Side-chain replacements in an antibody Fv against a glutaredoxin domain-containing protein

The target was a glutaredoxin domain-containing protein from Candidatus Methanollivieraceae.

Target sequence: MHKNRRFLAYGNQRFPTIKIFTLPVCPKCHLLMDKMEELGIKFEELTMTDPEPQTELLMNDIYTNVTPVLFLNGRYYTHRDLFDGEYVRENIIKLLEGREVK

Starting Fv, with the heavy and light chains each numbered sequentially: VH: QVQLKESGPGLVAPSQSLSITCTVSGFSDDPSRDHWVRQPPGKGLEWLGVIRFNGKTSYNSALMSRVSISKDNSKSQVFLKMKSLQTDDTAMYYCARVVFIKGIDGPQHTYWGQGTSVTVSS VL: QAVVTQESALTTSPGETVTLTCRSSTGAVTEVNKANWVQEKPDHLFTGLIGGTSNRNPGVPARFSGSLIGDKAALTITGAQTEDEAIYFCALWYNRKWVFGGGTKLTVL

A model of the two together, with the target as the first chain:
Amino acid sequence: MHKNRRFLAYGNQRFPTIKIFTLPVCPKCHLLMDKMEELGIKFEELTMTDPEPQTELLMNDIYTNVTPVLFLNGRYYTHRDLFDGEYVRENIIKLLEGREVK
Amino acid sequence: QVQLKESGPGLVAPSQSLSITCTVSGFSDDPSRDHWVRQPPGKGLEWLGVIRFNGKTSYNSALMSRVSISKDNSKSQVFLKMKSLQTDDTAMYYCARVVFIKGIDGPQHTYWGQGTSVTVSS
Amino acid sequence: QAVVTQESALTTSPGETVTLTCRSSTGAVTEVNKANWVQEKPDHLFTGLIGGTSNRNPGVPARFSGSLIGDKAALTITGAQTEDEAIYFCALWYNRKWVFGGGTKLTVL
């Protein structure tokens, strides 16, 4: 089934893949990816220089040109949702902590 | 505790390739990054590159055409490969591991290997 | 391209407090640069001291502390010991890369 192929096994549960939508020159993308790496989070990086990531965002009514965009727990978060200045917002960190890989 | 040990060829002829293995022991399940750094005689530290938890790499821009970093998690080994060596590649070569302790403000600790000497000479 | 600058040499005496600094050419050093301090002793012995600006490695003496002071990262040795005579390097994490400073030679007389 097509929808079931989007779920990956993580330690104790099946979850949608965490995805980050990036551009090649994106300091805040690096800050978010660094934080996720430090928390032990597996994720897929999708570059907006490819058409498939662009199409995914448009098909889901995400019309921003500013990266990063994070797909987490079935929801897309834009850069304004993700950051306070150069720091990842605490609510995002708390959501990510539920997705650690052991 | 985390321990790192580099193993390399010692002497390399000019224009040849270098392979160094970093063997890691005493590790934990915590996420980590593994860096390669060198120190030419009488000089400071030069960063060569890093391999991260997810296997992605970043390299020193001046060296990126010649440097490759990989790992084999089943053997707890991290590899440095450099090609087209010249005499100014003579240095001590180190691996260093940054370990990230879990948590919102998770501490990080860095552990260094003892280094391996590489001399590039005809 | 970021350049990281450290004092080339500092001299202190046993029991004194000394502070080494680590400055970035790109602007103020913040927590996202994850300042990392390593000690070099003869012969080419490197010991990690501080990571993530302020996190002391297990087994590193409590007299070593890391912080941000003004726009710089800082390593402070409170009550320096003669065995602290060494070269101290800082590294800043910048755009998925480490950038090393030139190192500070600390002399304890």

Every structure here, and every gain, loss or lack of change, was estimated by computation rather than measured.

The first mutant, light K34Y, was predicted to bind much worse than the starting design, which served as the baseline. Light Lys34, in CDR-L1, had formed a salt bridge with Glu38 on a target helix. Tyrosine has no positive charge to offer that carboxylate, and its ring is less adaptable than a lysine chain. The mutant could not be placed on the target reliably, so blaming the missing charge was an inference.

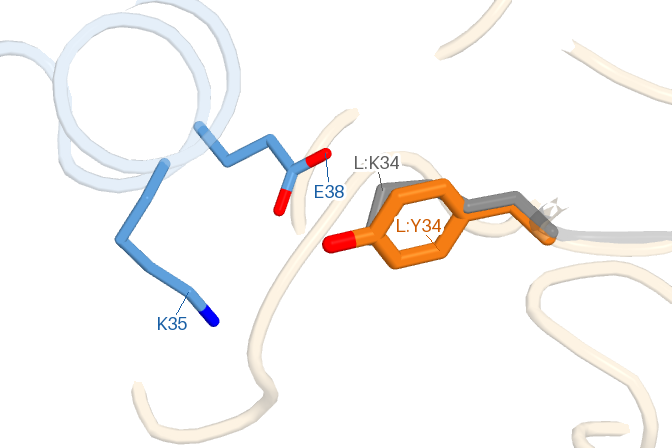
Light K34Y laid onto the baseline pose near target Lys35 and Glu38, with the old side chain in gray, the new one in orange and target residues in blue. Each close-up shows one of several predicted models, with close polar atoms joined by dashes; only those that persist from model to model count as bonds in the text.

With heavy P31W, computed binding went down. Heavy Pro31, in CDR-H1, had rested against target Glu38 and Gly40. Tryptophan kept the Gly40 contact and reached target Val101 but left Glu38, while heavy Arg52 picked up a salt bridge with target Asp34. These additions evidently did not compensate, perhaps because proline's compact ring fitted the site better or helped shape the loop. Proline stayed.

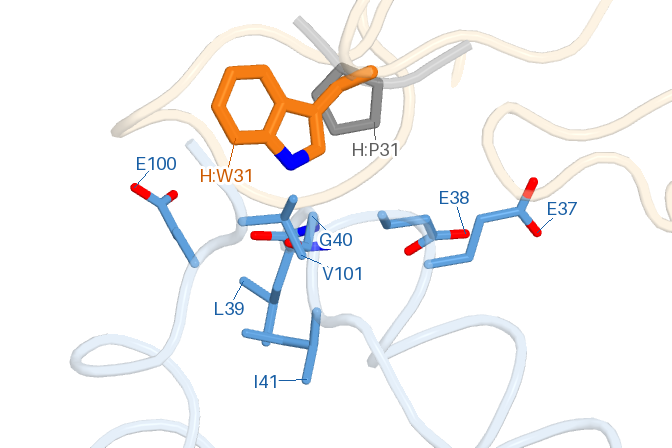
Heavy P31W with target Glu37 through Ile41, Glu100 and Val101.

Heavy P31Y came out far behind in the prediction. No trustworthy arrangement of the complex emerged, so there were no new contacts to compare with those of proline at target Glu38 and Gly40. As with tryptophan, a large aromatic may have been awkward here, or the loop may have needed proline's backbone constraint.

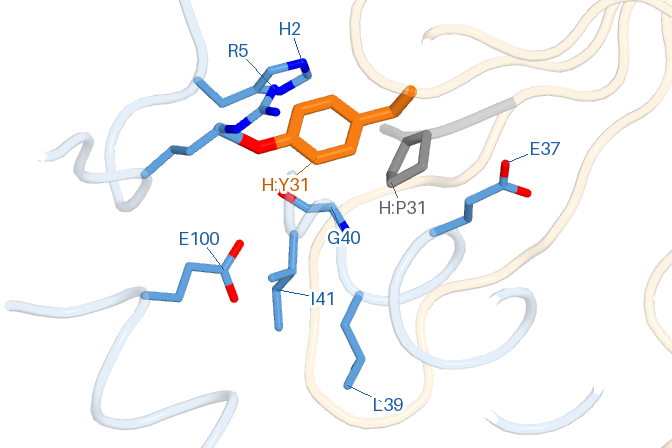
Heavy P31Y with target residues including Glu37, Leu39, Gly40 and Ile41.

Light K34H gave a large predicted loss, and its binding mode was uncertain. Histidine is shorter than lysine and mostly uncharged at neutral pH, making it a poor substitute in the salt bridge with target Glu38. Together with the tyrosine result, this suggested that the position needed charge and reach, which a polar ring did not supply.

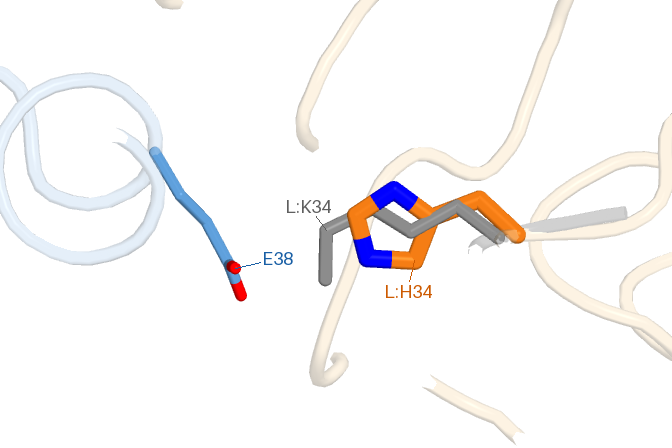
Light K34H beside target Glu38.

Light R96S was predicted to bind better and became the baseline. In CDR-L3, the arginine had lain against target His30 and Met33 without forming a salt bridge. Serine gave up Met33 but stayed against His30 and hydrogen-bonded to it, and neighboring light Asn95 also came into contact with His30. A small polar residue seemingly let the loop settle against this part of the helix. The gain came even though heavy Arg33 lost its salt bridge with target Glu38.

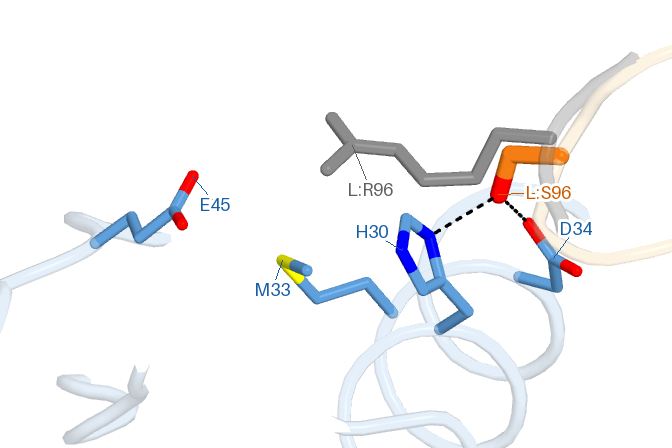
Light R96S with target His30, Met33, Asp34 and Glu45.

At the same position, light S96P was predicted to destabilize the complex severely, and the model found no dependable placement for it. Proline lacks both the hydroxyl and the backbone NH of serine, and it restricts the loop's conformation. Any of these differences could have disrupted the hydrogen bond and close fit with target His30. Serine was retained.

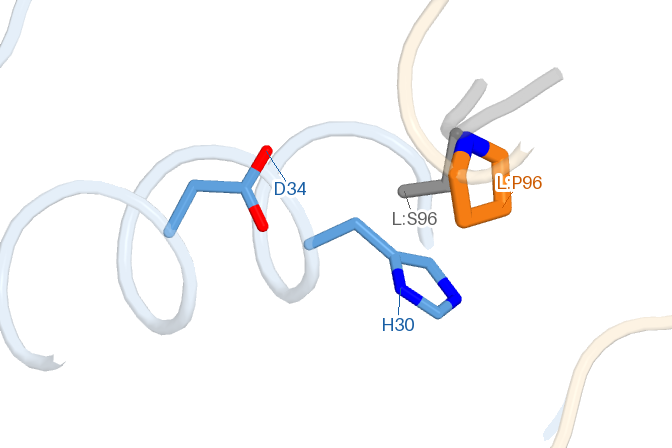
Light S96P near target His30 and Asp34.

Light K34Y, now on the baseline carrying light Ser96, was again predicted to bind much worse, with no well-defined complex. Here the lysine sat close to the like charge of target Lys35 while still pairing with target Glu38. Removing that possible repulsion did not rescue tyrosine, which suggested that the salt bridge was worth more than the neighboring charge cost.

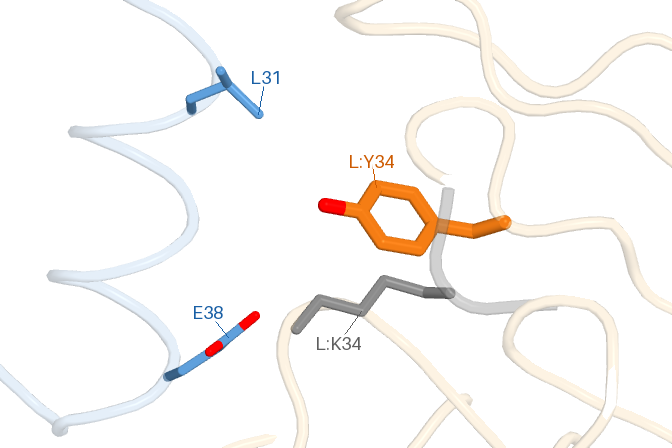
Light K34Y with target Leu31 and Glu38.

Heavy F100N left computed binding about the same. At this CDR-H3 position, phenylalanine and asparagine both leaned on target Glu38. Since a small amide did about as well as an aromatic ring, the contact appeared to depend little on hydrophobic bulk. The baseline kept phenylalanine.

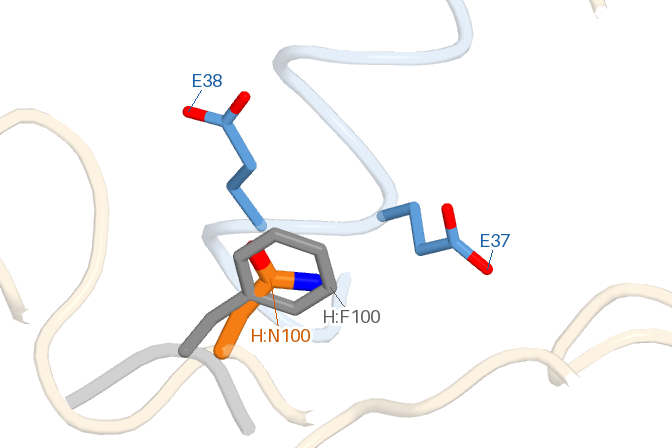
Heavy F100N beside target Glu37 and Glu38.

Computed binding dropped sharply with heavy R33Y. Heavy Arg33, in CDR-H1, had both packed against target Glu37 and formed a salt bridge with it. Tyrosine could in principle provide packing and a hydrogen bond, but no positive charge for a helix face carrying Asp34, Glu37 and Glu38. The mutant's position on the target was too uncertain to read contacts from.

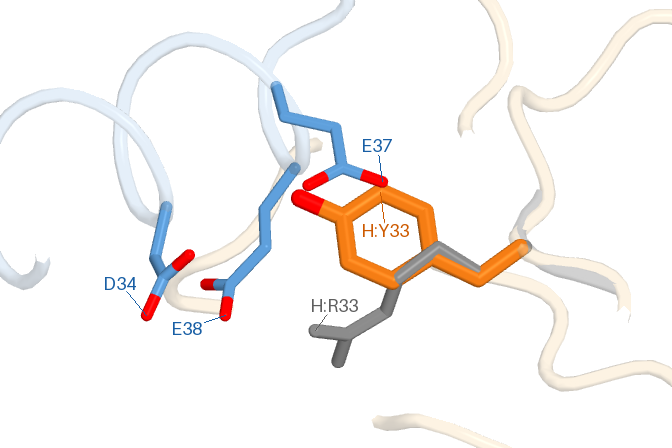
Heavy R33Y laid onto the baseline pose near target Asp34, Glu37 and Glu38.

Light V32G brought a large predicted loss. This CDR-L1 valine had nestled among target Leu31, Glu86 and Tyr87, where the helix meets a loop. Glycine made no consistent contact with the target, and the nearby hydrogen bond from light Thr30 to target Glu86 disappeared too. The valine probably did two jobs, covering a partly hydrophobic patch and holding its loop in position for that bond.

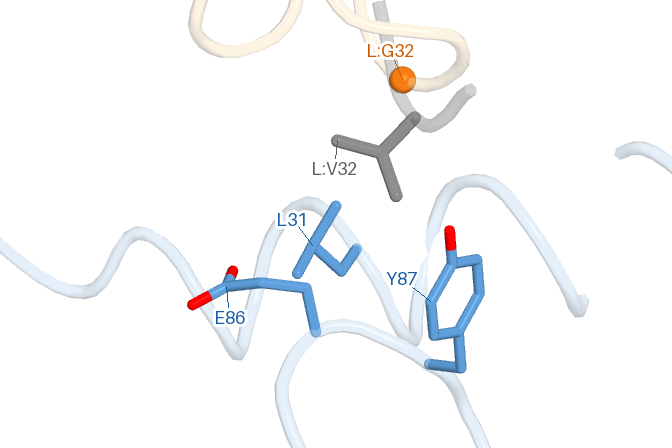
Light V32G with target Leu31, Glu86 and Tyr87.

Heavy R33N also fell far behind the baseline in the prediction, with no credible binding mode. Asparagine can form hydrogen bonds, but it is short and neutral and cannot reproduce arginine's salt bridge with target Glu37. A large and a small neutral residue had now both fared badly here, pointing to charge as the likely requirement.

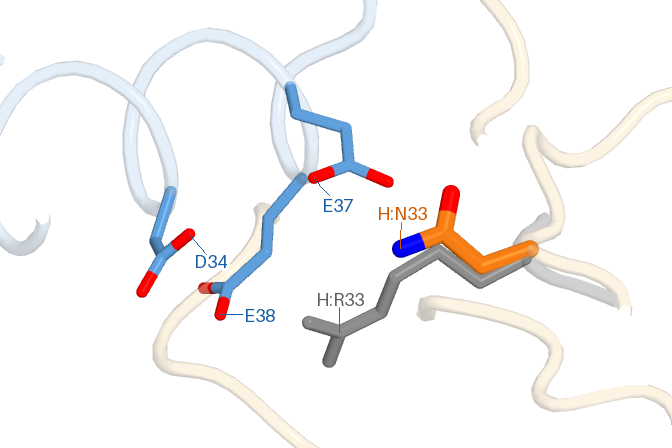
Heavy R33N laid onto the baseline pose near target Asp34, Glu37 and Glu38.

Heavy F53Y was predicted to stabilize the complex and joined light R96S in the baseline. The CDR-H2 phenylalanine had been touching target Gly40. Tyrosine kept that contact, added packing against target Glu37 and made a backbone hydrogen bond to it. Phenylalanine had made such a bond in the starting design, so it could not simply be credited to the new hydroxyl. More plausibly, tyrosine seated the loop better at the end of the helix.

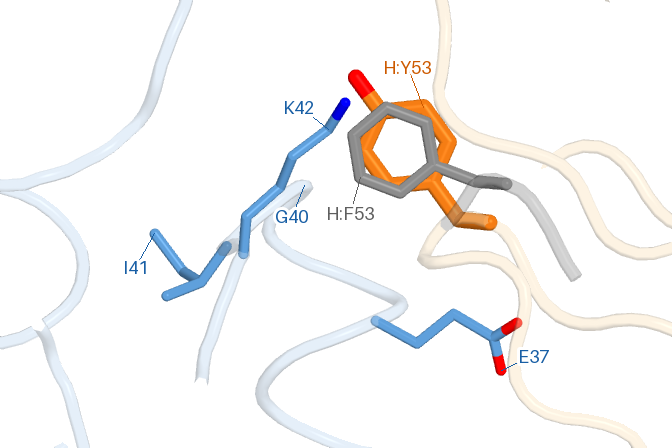
Heavy F53Y with target Glu37, Gly40, Ile41 and Lys42.

On this baseline, heavy P31W was predicted to bind far worse. Proline had sat against target Gly40, whereas tryptophan only grazed target Glu37, and the Fv shifted on the target. Heavy Tyr53 lost its Gly40 contact and its backbone hydrogen bond to Glu37, and heavy Arg52 lost a salt bridge with target Asp34. New interactions did not make up for this: heavy Asp105 paired with target Lys35, heavy Gln108 hydrogen-bonded to target Glu38, and light Thr30 packed against target Glu86. The bulky indole apparently could not be accommodated without disturbing CDR-H2.

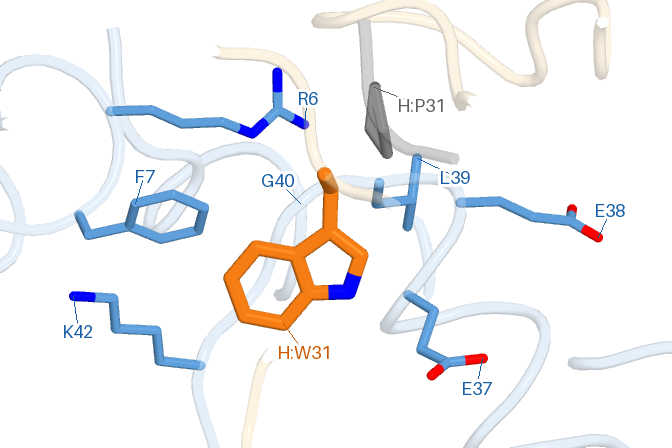
Heavy P31W with target residues including Glu37, Glu38, Gly40 and Lys42.

For light W93R, the result was a steep predicted loss and an unresolved binding mode. Light Trp93, in CDR-L3, had lain against target Asp34 and hydrogen-bonded to it. Arginine might seem a natural partner for aspartate, but a flexible charged chain lacks the broad, rigid surface of an indole, which was probably important here.

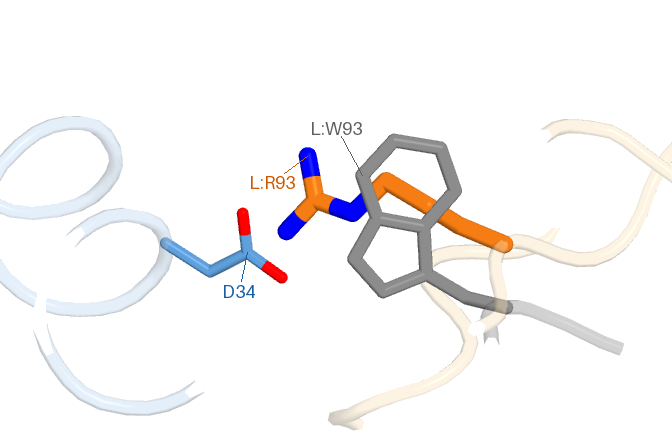
Light W93R beside target Asp34.

Heavy N54L made essentially no difference to computed binding. The CDR-H2 asparagine had touched target Phe43, and leucine extended the contact to target Lys42. Elsewhere, heavy Arg33 gained a salt bridge with target Asp34 and light Thr30 packed against target Glu86. The additional contacts did not translate into a predicted gain, and leucine was not carried forward.

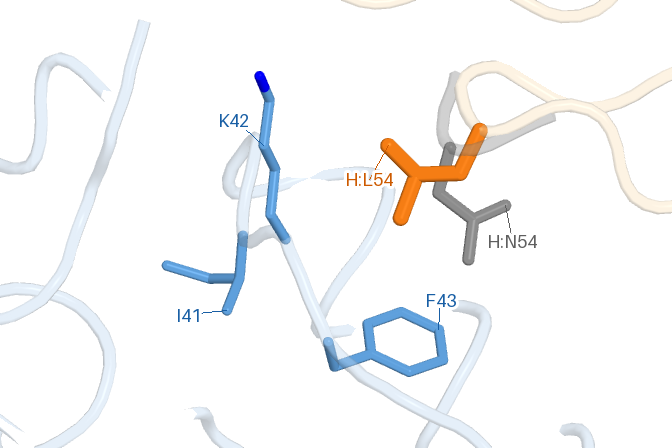
Heavy N54L with target Ile41, Lys42 and Phe43.

Its isomer, in heavy N54I, came out ahead in the prediction and entered the baseline. Where asparagine had met only target Phe43, isoleucine lay against both Lys42 and Phe43, a reasonable setting for a nonpolar side chain given the lysine's aliphatic stem and the aromatic ring. Leucine had touched the same residues, so the contacts did not explain the difference. Isoleucine's branching next to the backbone may have given a better fit.

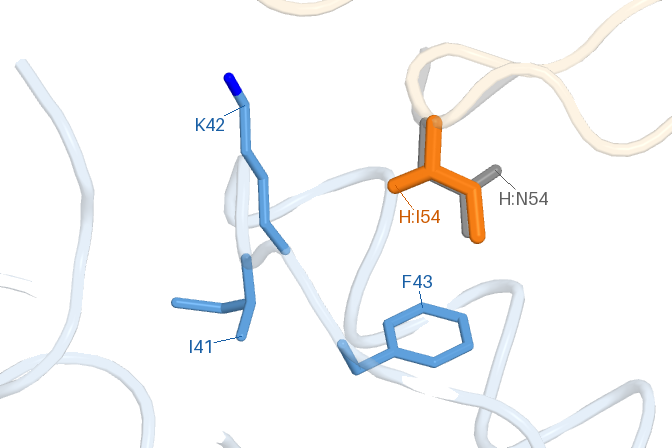
Heavy N54I with target Ile41, Lys42 and Phe43.

Light W93R, on the baseline with heavy Ile54, again sent computed binding far down. This time the arginine did form a salt bridge with target Asp34, in place of tryptophan's packing and hydrogen bond, and heavy Arg33 paired with Asp34 too. However, the Fv moved. Heavy Arg33 lost its packing against target Glu37, heavy Tyr53 its backbone hydrogen bond to Glu37, and light Thr30 its hydrogen bond to target Glu86. Tryptophan thus seemed to support the orientation of both chains in a way the new charge pairs could not.

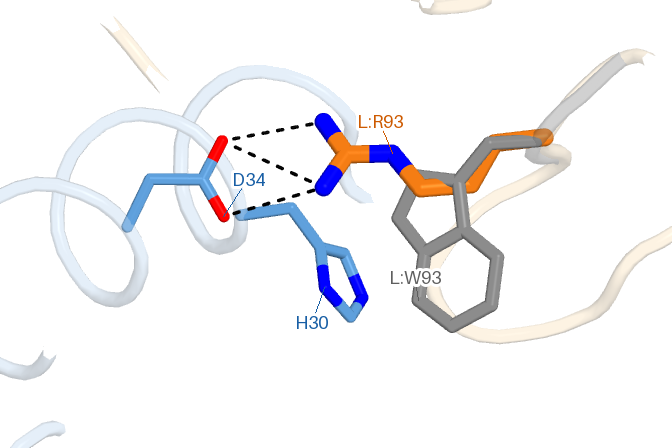
Light W93R near target His30 and Asp34, with the baseline Fv laid onto the mutant's pose.

The best design overall combined light R96S with heavy F53Y/N54I. It was predicted to bind far better than the starting Fv, and its interface was modelled with confidence.

Final Fv: VH: QVQLKESGPGLVAPSQSLSITCTVSGFSDDPSRDHWVRQPPGKGLEWLGVIRYIGKTSYNSALMSRVSISKDNSKSQVFLKMKSLQTDDTAMYYCARVVFIKGIDGPQHTYWGQGTSVTVSS VL: QAVVTQESALTTSPGETVTLTCRSSTGAVTEVNKANWVQEKPDHLFTGLIGGTSNRNPGVPARFSGSLIGDKAALTITGAQTEDEAIYFCALWYNSKWVFGGGTKLTVL

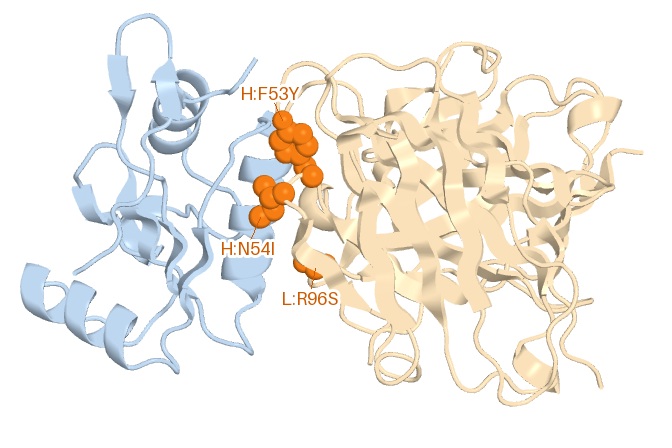
The whole final complex, with the target in pale blue, the Fv in pale orange and the side chains that differ from the start as orange spheres.

The predictions favored a binder that met the target's acidic helix face with long, positively charged side chains: heavy Arg33 at Glu37 and light Lys34 at Glu38. Every neutral replacement at those positions brought a large predicted loss. Heavy Arg52, paired with target Asp34 and Glu37, and heavy Lys56, paired with target Glu45, fitted the same pattern but were never varied. Positive charge was not favored everywhere, however. Tryptophan was preferred to arginine at light 93, against target Asp34, and a small hydrogen-bonding serine was preferred to arginine at light 96, against target His30.

Around those charges, the predictions favored close fit: valine at light 32 against target Leu31, Glu86 and Tyr87, tyrosine at heavy 53 over target Glu37 and Gly40, isoleucine at heavy 54 against target Lys42 and Phe43, and compact proline at heavy 31 beside target Gly40. Heavy 100 accepted either phenylalanine or asparagine. They argued against large aromatics at heavy 31, glycine at light 32, proline at light 96, and accepting a new salt bridge at the price of shifting the rest of the interface.